# Fitting a nanobody to a Thauera cytochrome c

How can a binder grip a surface where charged and oily side chains lie close together? This site on a cytochrome c from Thauera mixes lysine, arginine and glutamate with aromatic and aliphatic residues. Covering the nonpolar groups is generally favorable, but polar groups that lose their water need new partners.

Target sequence: MSAAIGSLCLSASAFAQVDAEEVFKENDCHKCHHATKAKKGPSLEKIAARFKTENLGTDEAIKHMTSGGKVKLTDGTEEDHKIIDSKDPQVLNAVAKWMLDR

Starting nanobody (VHH, 124 residues): EVQLVESGGGVVQPGGSLRLSCAASGFTLSNMGLYWYRQAAGIERELIASINPDGNTYYVDSVKGRFTISRDNSENTMYLQMNSLRAEDTGLYYCAAEEYDRSRLFYPERQTYWGQGTLVTVSS

Predicted complex (target, then binder):
Amino acid sequence: MSAAIGSLCLSASAFAQVDAEEVFKENDCHKCHHATKAKKGPSLEKIAARFKTENLGTDEAIKHMTSGGKVKLTDGTEEDHKIIDSKDPQVLNAVAKWMLDR
Amino acid sequence: EVQLVESGGGVVQPGGSLRLSCAASGFTLSNMGLYWYRQAAGIERELIASINPDGNTYYVDSVKGRFTISRDNSENTMYLQMNSLRAEDTGLYYCAAEEYDRSRLFYPERQTYWGQGTLVTVSS
Repeated sequence: MSAAIGSLCLSASAFAQVDAEEVFKENDCHKCHHATKAKKGPSLEKIAARFKTENLGTDEAIKHMTSGGKVKLTDGTEEDHKIIDSKDPQVLNAVAKWMLDR
Repeated sequence: EVQLVESGGGVVQPGGSLRLSCAASGFTLSNMGLYWYRQAAGIERELIASINPDGNTYYVDSVKGRFTISRDNSENTMYLQMNSLRAEDTGLYYCAAEEYDRSRLFYPERQTYWGQGTLVTVSS
């Protein structure tokens, strides 16, 4: 008497790839951080250079992207630093890696 | 009077070498972040190399292995050694120095000094 095995549930989880540049833009980071030009904030290339010469990585970048706080701009005004509005470590790591990969 | 002055640019054949100098007067480079930028005709100025106060360096991929940034704090001068030059290296080369604060790596520079540029032409 054959035992029938009644269900094979294979869930193929489709993992959505994080579009780090889109997350960056959705959180308005691009308004201050251009890839190569200084704007209200340093360019992404400048930030990457600073991090690499300090031997810092994605953990430190995530701290900055999520901590907020006041930033004093070159014209003497202060603004709240934008944050990435996500608590998902995969999103945060993807954005940090994308920002520093220069 | 505060100045950064580049020197050492010129005309060179492909495969040749040049050494650029960036000398500061009126302020001291030793605690500053130092940078070389390149601007080809019709293109935005691009960062190519940097060196922090501790002497750690960064290079963009297009110059890695060919260019070497260095600093000599006793001469208040930074250098860019350029080897294996190619036609695409032609452009104006600018040095820059910024006040360096490890607590503000995501934030605007408080003060940045720029040189006037030195022209490098790689004739092909």

All structures and effects on binding described here come from computational prediction, not from laboratory measurement. Residues are numbered sequentially along each chain, without an antibody numbering scheme. Each mutant is made from, and compared with, the best design so far.

## 1. E109S

What happens when glutamate 109 in the binder's CDR3 loop becomes serine?

The modelled interface improves, and E109S is carried forward. Salt bridges with target K46 and R50 give way to a hydrogen bond with R50. Binder L105 gains contact with target H64 and binder F106 with target H81, while binder Y58 loses a hydrogen bond to the target backbone. Serine may let the loop settle more snugly while still holding R50.

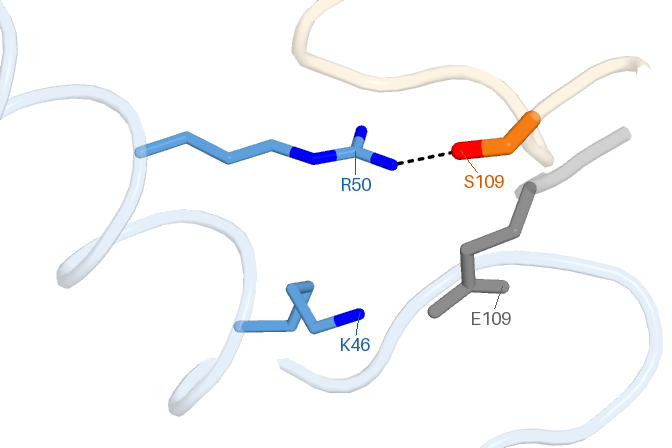
E109S beside target K46 and R50, with the old side chain gray, the new one orange and target residues blue. The close-ups each come from a single predicted structure, whose polar contacts are dashed; only those that persist from model to model count as bonds in the text.

## 2. Y58L and F106I

How does the binder fare with aliphatic side chains in place of aromatic ones at position 58 in CDR2 and 106 in CDR3?

It ranks far lower, and no reliable binding arrangement is predicted. Y58 lay against target A49, K52 and T53, while F106 nestled among target I47, F51, A61, H64, M65, H81 and M99. Isoleucine probably underfills that largely nonpolar pocket, although the effects of the two replacements cannot be separated.

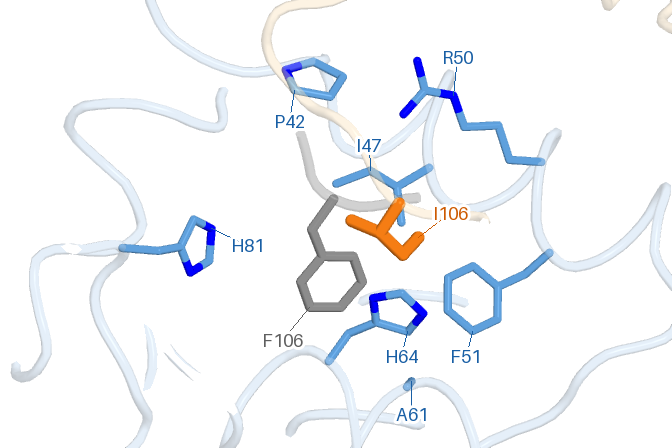
F106I laid onto the earlier design's pose, with target P42, I47, R50, F51, A61, H64 and H81.

## 3. R102P and S109D

What follows from placing proline at 102 and aspartate at 109 in CDR3?

The pair is predicted to be severely damaging, leaving the binder's placement uncertain. Proline cannot make the salt bridge that binder R102 formed with target E54, and aspartate adds a charge where S109 hydrogen-bonded to target R50. Either change could be responsible.

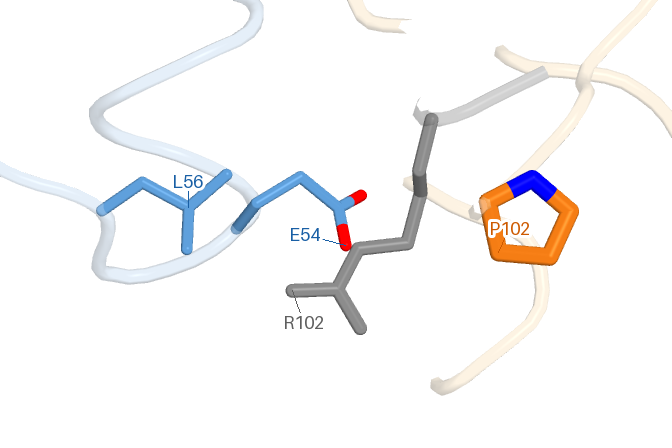
R102P laid onto the earlier design's pose, with target E54 and L56.

## 4. Y58N and Y100A

What is the effect of exchanging two tyrosines, for asparagine in CDR2 and alanine in CDR3?

This mutant ranks higher and becomes the best design so far. N58 still touches target K52 and T53 but no longer A49, and A100 gives up tyrosine's hydrogen bond and packing with target E54. Binder R102 gains contact with target L56, while binder N56 stops resting against T53. These mostly lost contacts do not explain the gain, and neither replacement can take sole credit.

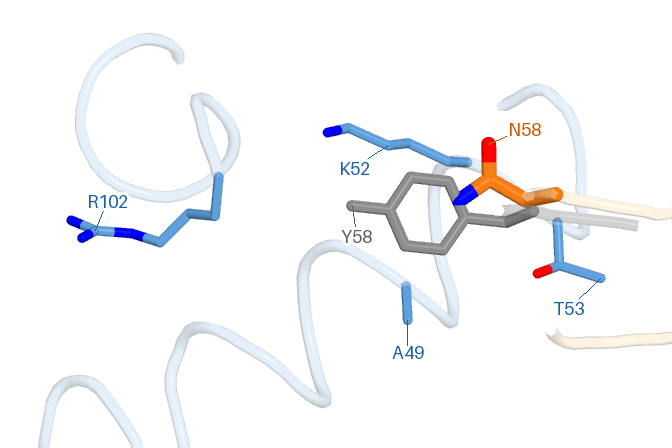
Y58N with target A49, K52, T53 and the target's own R102.

## 5. P108A

Does it matter whether CDR3 position 108 holds proline or alanine?

It does: the modelled interface deteriorates, so proline stays. Its ring sat against target P42 and T74, whereas alanine only grazes those residues and K40. Proline also restricts the backbone, so the loss may involve loop shape as well as packing.

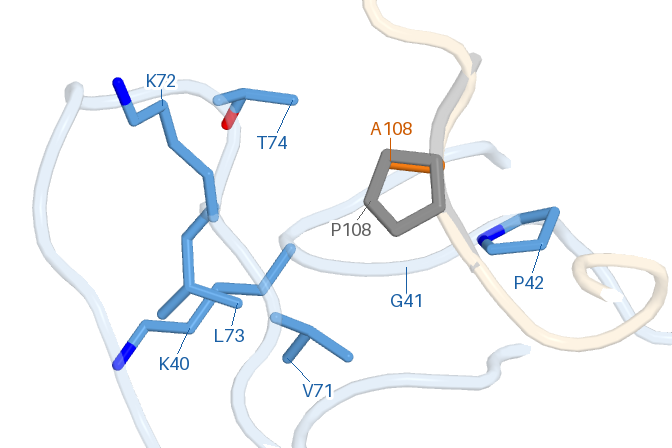
P108A with target K40, G41, P42, V71, K72, L73 and T74.

## 6. S109G

What if CDR3 position 109 shrinks from serine to glycine?

The replacement is predicted to diminish binding sharply, and no dependable complex emerges. Glycine lacks the hydroxyl with which serine can hydrogen-bond to target R50, and it makes the backbone more flexible. Serine's advantage over glutamate therefore seems to involve more than small size.

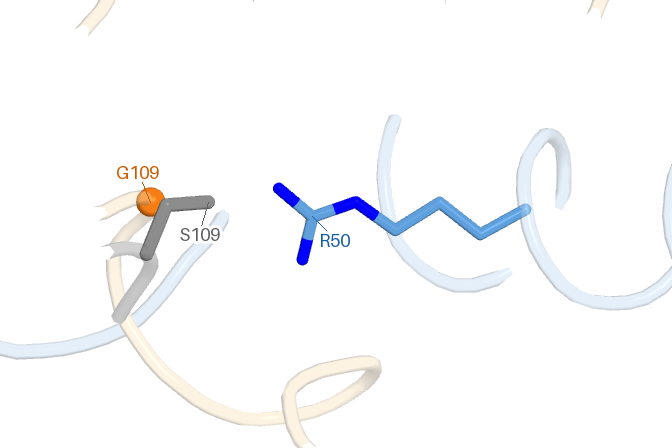
S109G with target R50.

## 7. S109D

How does aspartate at 109 behave on its own?

It ranks far lower, with no convincing fit to the target, so it could account for mutant 3 without help from proline. An acid might look like a natural partner for target K46 and R50, and the original glutamate did pair with both. The shorter aspartate may hold its charge in an unsuitable position or disturb the loop in a way that neutral serine does not.

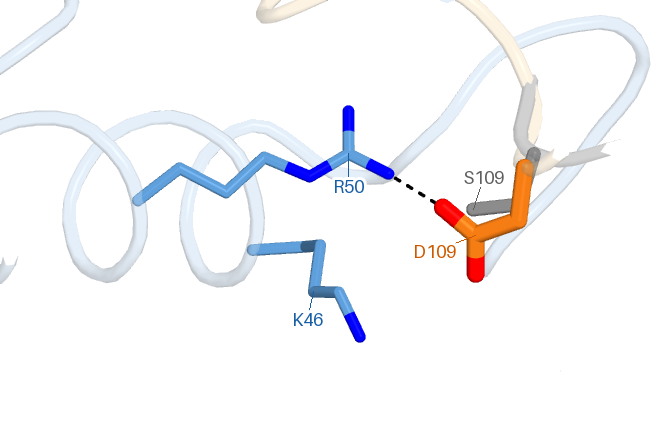
S109D with target K46 and R50.

## 8. R102I and S103R

What happens when arginine moves one place along CDR3, leaving isoleucine behind?

The modelled interface deteriorates greatly, and the binder has no settled orientation. Binder R102 lay against target E54 and L56, while S103 only brushed target H64. Isoleucine cannot complement the charge of E54, and a bulky arginine at 103 may crowd H64, but this mutant isolates neither effect.

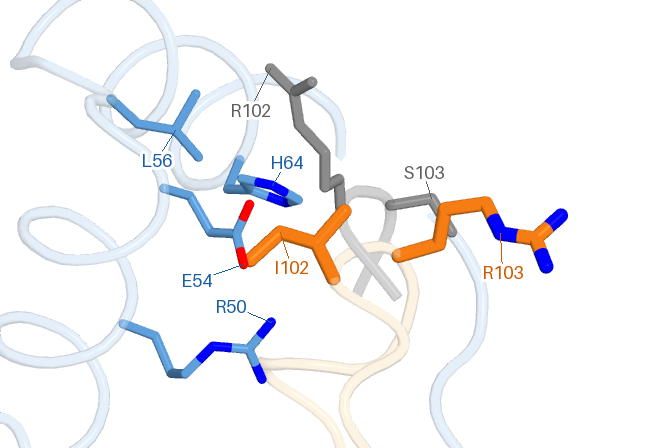
R102I and S103R with target R50, E54, L56 and H64.

## 9. N52G

What does removing the side chain of N52 in CDR2 do?

The replacement is predicted to be advantageous and is kept. Asparagine touched target T53 and hydrogen-bonded to target E54, whereas glycine merely skims T53. Elsewhere, binder N56 regains its packing with T53, N58 hydrogen-bonds to target K52, and binder R102 gains a backbone hydrogen bond with target H64. Binder L47 and S50 lose some contacts. The freed space plausibly lets the binder shift to a better overall fit.

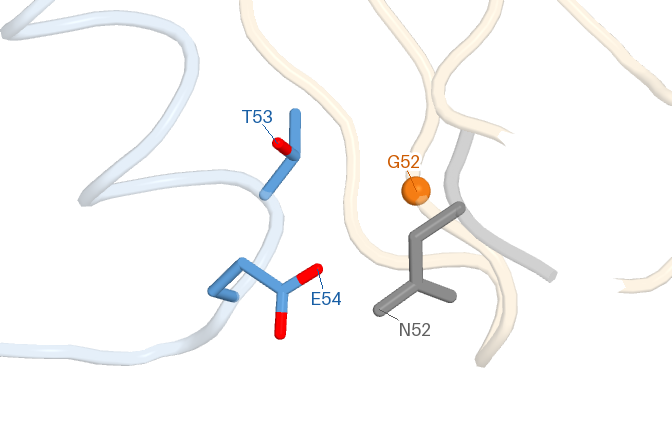
N52G with target T53 and E54.

## 10. L105Y

How does the interface respond to tyrosine in place of leucine at CDR3 position 105?

Predicted binding falls steeply, and the complex cannot be modelled with confidence. Leucine fitted among target R50, F51, L56 and H64 and made a backbone hydrogen bond with R50. A longer, rigid ring with a polar tip is probably hard to accommodate there without displacing that backbone.

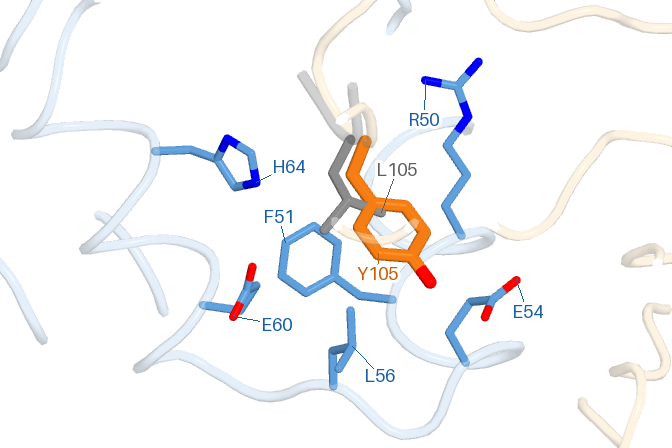
L105Y with target R50, F51, E54, L56, E60 and H64.

## 11. S50R and Y107N

What comes of putting arginine at binder position 50 in CDR2 and asparagine at 107 in CDR3?

The mutant ranks far lower and lacks a trustworthy docked structure. Y107 covered target V71 and H81 and made a backbone hydrogen bond with target R50, while binder S50 scarcely reached target A49 and T53. Lost aromatic surface, crowding by the new arginine, or both could explain the result.

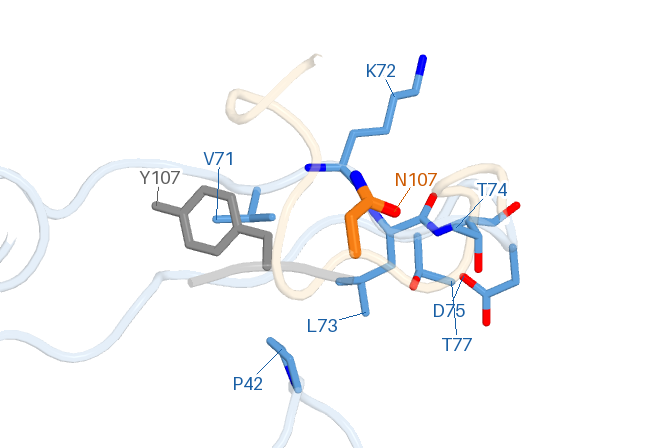
Y107N laid onto the earlier design's pose, with target P42, V71, K72, L73, T74, D75 and T77.

## 12. L105F and S109G

How do phenylalanine at 105 and glycine at 109 act together in CDR3?

They are predicted to be highly damaging, with no clear binding mode. Both replaced residues hydrogen-bonded to target R50, L105 through the backbone. Phenylalanine may be too bulky beside target F51 and H64, as tyrosine seems to be. However, S109G was already very harmful alone, so this mutant says little about phenylalanine itself.

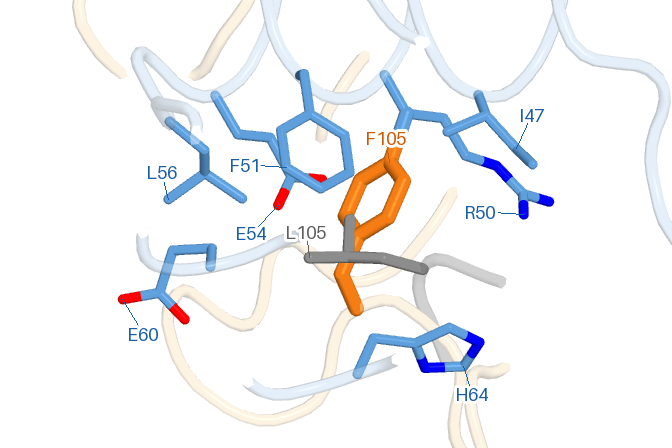
L105F with target I47, R50, F51, E54, L56, E60 and H64.

## 13. N56H and E98A

What results from histidine at 56 in CDR2 combined with alanine at 98 in CDR3?

The modelled interface deteriorates so far that its geometry is uncertain. E98 formed salt bridges with target K46 and R50, and N56 lay against target T53 and hydrogen-bonded to its backbone. Removing the acid from two basic neighbors is a plausible cause, although the larger histidine may contribute too.

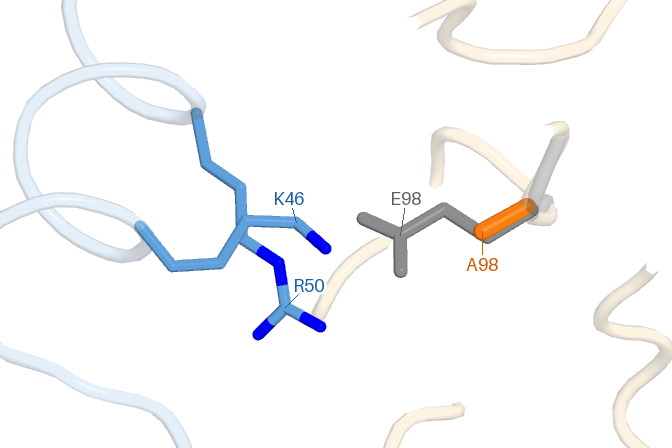
E98A laid onto the earlier design's pose, with target K46 and R50.

## 14. R104N and L105I

What if the CDR3 neighbors R104 and L105 become asparagine and isoleucine?

The mutant ranks lower. Both positions keep their backbone hydrogen bonds with target R50, and I105 still meets target R50, F51 and H64. It no longer reaches target L56, however, and binder R102 loses its salt bridge with target E54. Isoleucine branches closer to the backbone and may fit less well, though R104N could also alter the loop.

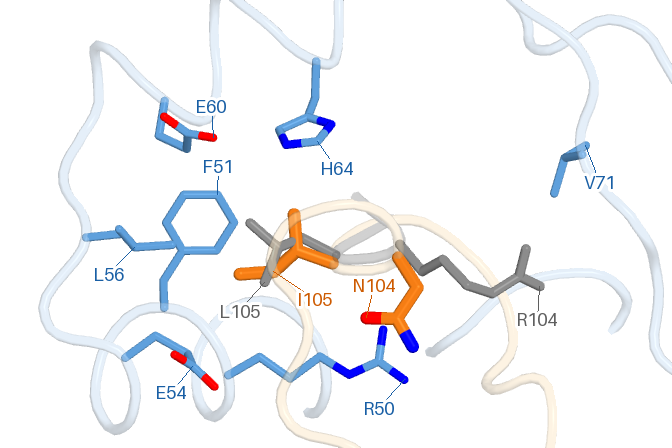
L105I and R104N with target R50, F51, E54, L56, E60, H64 and V71.

## 15. A100Y and S103E

What happens in CDR3 when tyrosine returns to 100 and glutamate replaces serine at 103?

The pair is predicted to boost binding, and both replacements are carried forward. Alanine hardly reached target E54, whereas Y100 hydrogen-bonds to it and lies against both E54 and target R50. Binder E103 and L105 each gain a backbone hydrogen bond with target H64, which gives no direct evidence that glutamate's charge helps. The gains apparently outweigh a few lost contacts, including the bond from binder N58 to target K52, and a close approach of like charges between binder D54 and target E54. Each replacement's share is unknown.

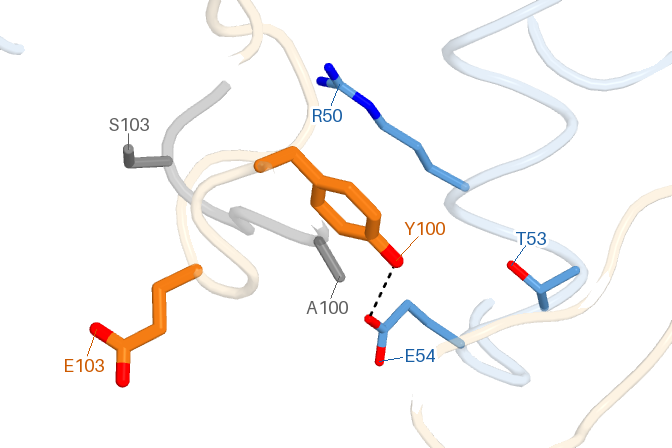
A100Y and S103E, with the old binder laid onto the new pose, beside target R50, T53 and E54.

## 16. F106R

How does arginine compare with phenylalanine at CDR3 position 106?

It ranks far lower, and the binder can no longer be placed reliably. The phenyl ring was surrounded by target I47, F51, H64, M65, H81 and M99. Burying arginine there would strip water from a charged group without offering an acidic partner, a likely reason for the loss. Mutant 2 is also consistent with a preference for the ring.

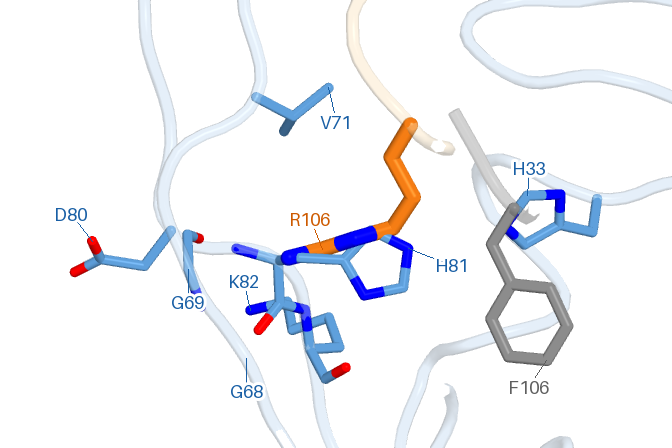
F106R laid onto the earlier design's pose, with target H33, G68, G69, V71, D80, H81 and K82.

## 17. R102H

What is the effect of histidine in place of the binder's R102 in CDR3?

The replacement is predicted to diminish binding greatly, although a defined complex remains. H102 hydrogen-bonds to target E54, touches target L56 and makes a backbone hydrogen bond with target H64, but the salt bridge with E54 is gone. Histidine is shorter and mostly neutral, so the lost charge pairing may matter more than the contacts gained.

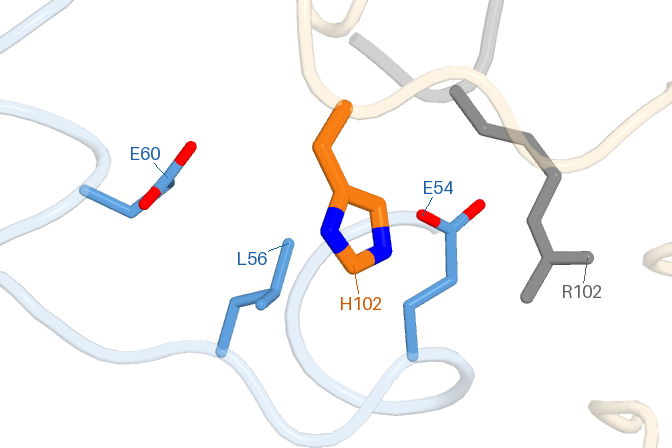
R102H with target E54, L56 and E60.

## 18. R102P

What does proline at binder position 102 do as a lone replacement?

It is predicted to be severely damaging, and no credible bound arrangement appears. Proline removes both the long side chain that lay along target E54 and the charge that paired with it. It also lacks a backbone NH and may bend CDR3 out of shape. Each replacement in mutant 3 is thus harmful separately, in the backgrounds tested.

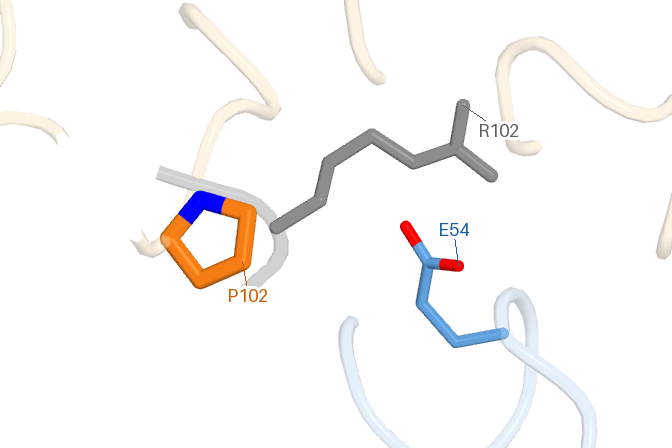
R102P laid onto the earlier design's pose, with target E54.

## The resulting design

Mutant 15 is the best overall and ranks far higher than the start. It carries N52G, Y58N, S103E and E109S, with position 100 back at its original tyrosine.

Final sequence: EVQLVESGGGVVQPGGSLRLSCAASGFTLSNMGLYWYRQAAGIERELIASIGPDGNTNYVDSVKGRFTISRDNSENTMYLQMNSLRAEDTGLYYCAAEEYDRERLFYPSRQTYWGQGTLVTVSS

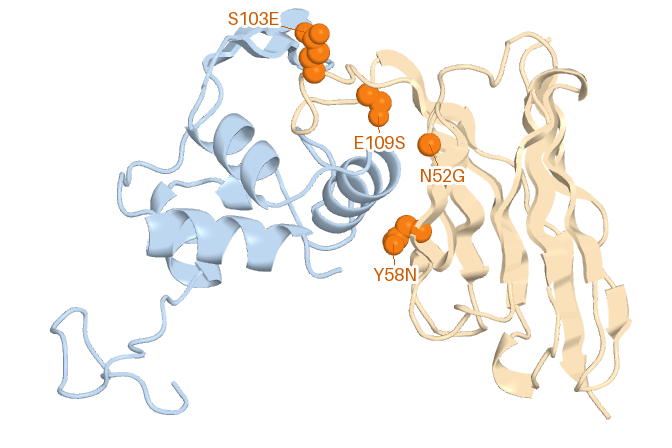
The whole final complex, with the target pale blue, the binder pale orange and side chains that differ from the start as orange spheres.

## What this target wants from a binder

The predictions favor an interface carried by CDR3, with a closely fitted nonpolar center. Phenylalanine suits position 106, in the pocket around target I47, F51, M65 and M99, and leucine suits 105, beside target F51 and H64. Binder Y107 and P108 extend the contact over target V71.

Around that center, they favor precisely placed polar partners. Target R50 meets binder E98, S109 and the CDR3 backbone, while target E54 meets binder R102 and Y100. Single replacements support serine at 109 and arginine at 102, whereas E98, Y100 and Y107 were changed only in pairs, and a design without Y100 could still rank higher. In CDR2, near target K52 and T53, glycine is favored at 52 and asparagines fit at 56 and 58.

The predictions argue against arginine at 106, tyrosine at 105, alanine at 108, glycine or aspartate at 109, and giving up arginine at 102. They also suggest that an opposite charge nearby is not enough: a side chain's length and shape must suit the loop that presents it.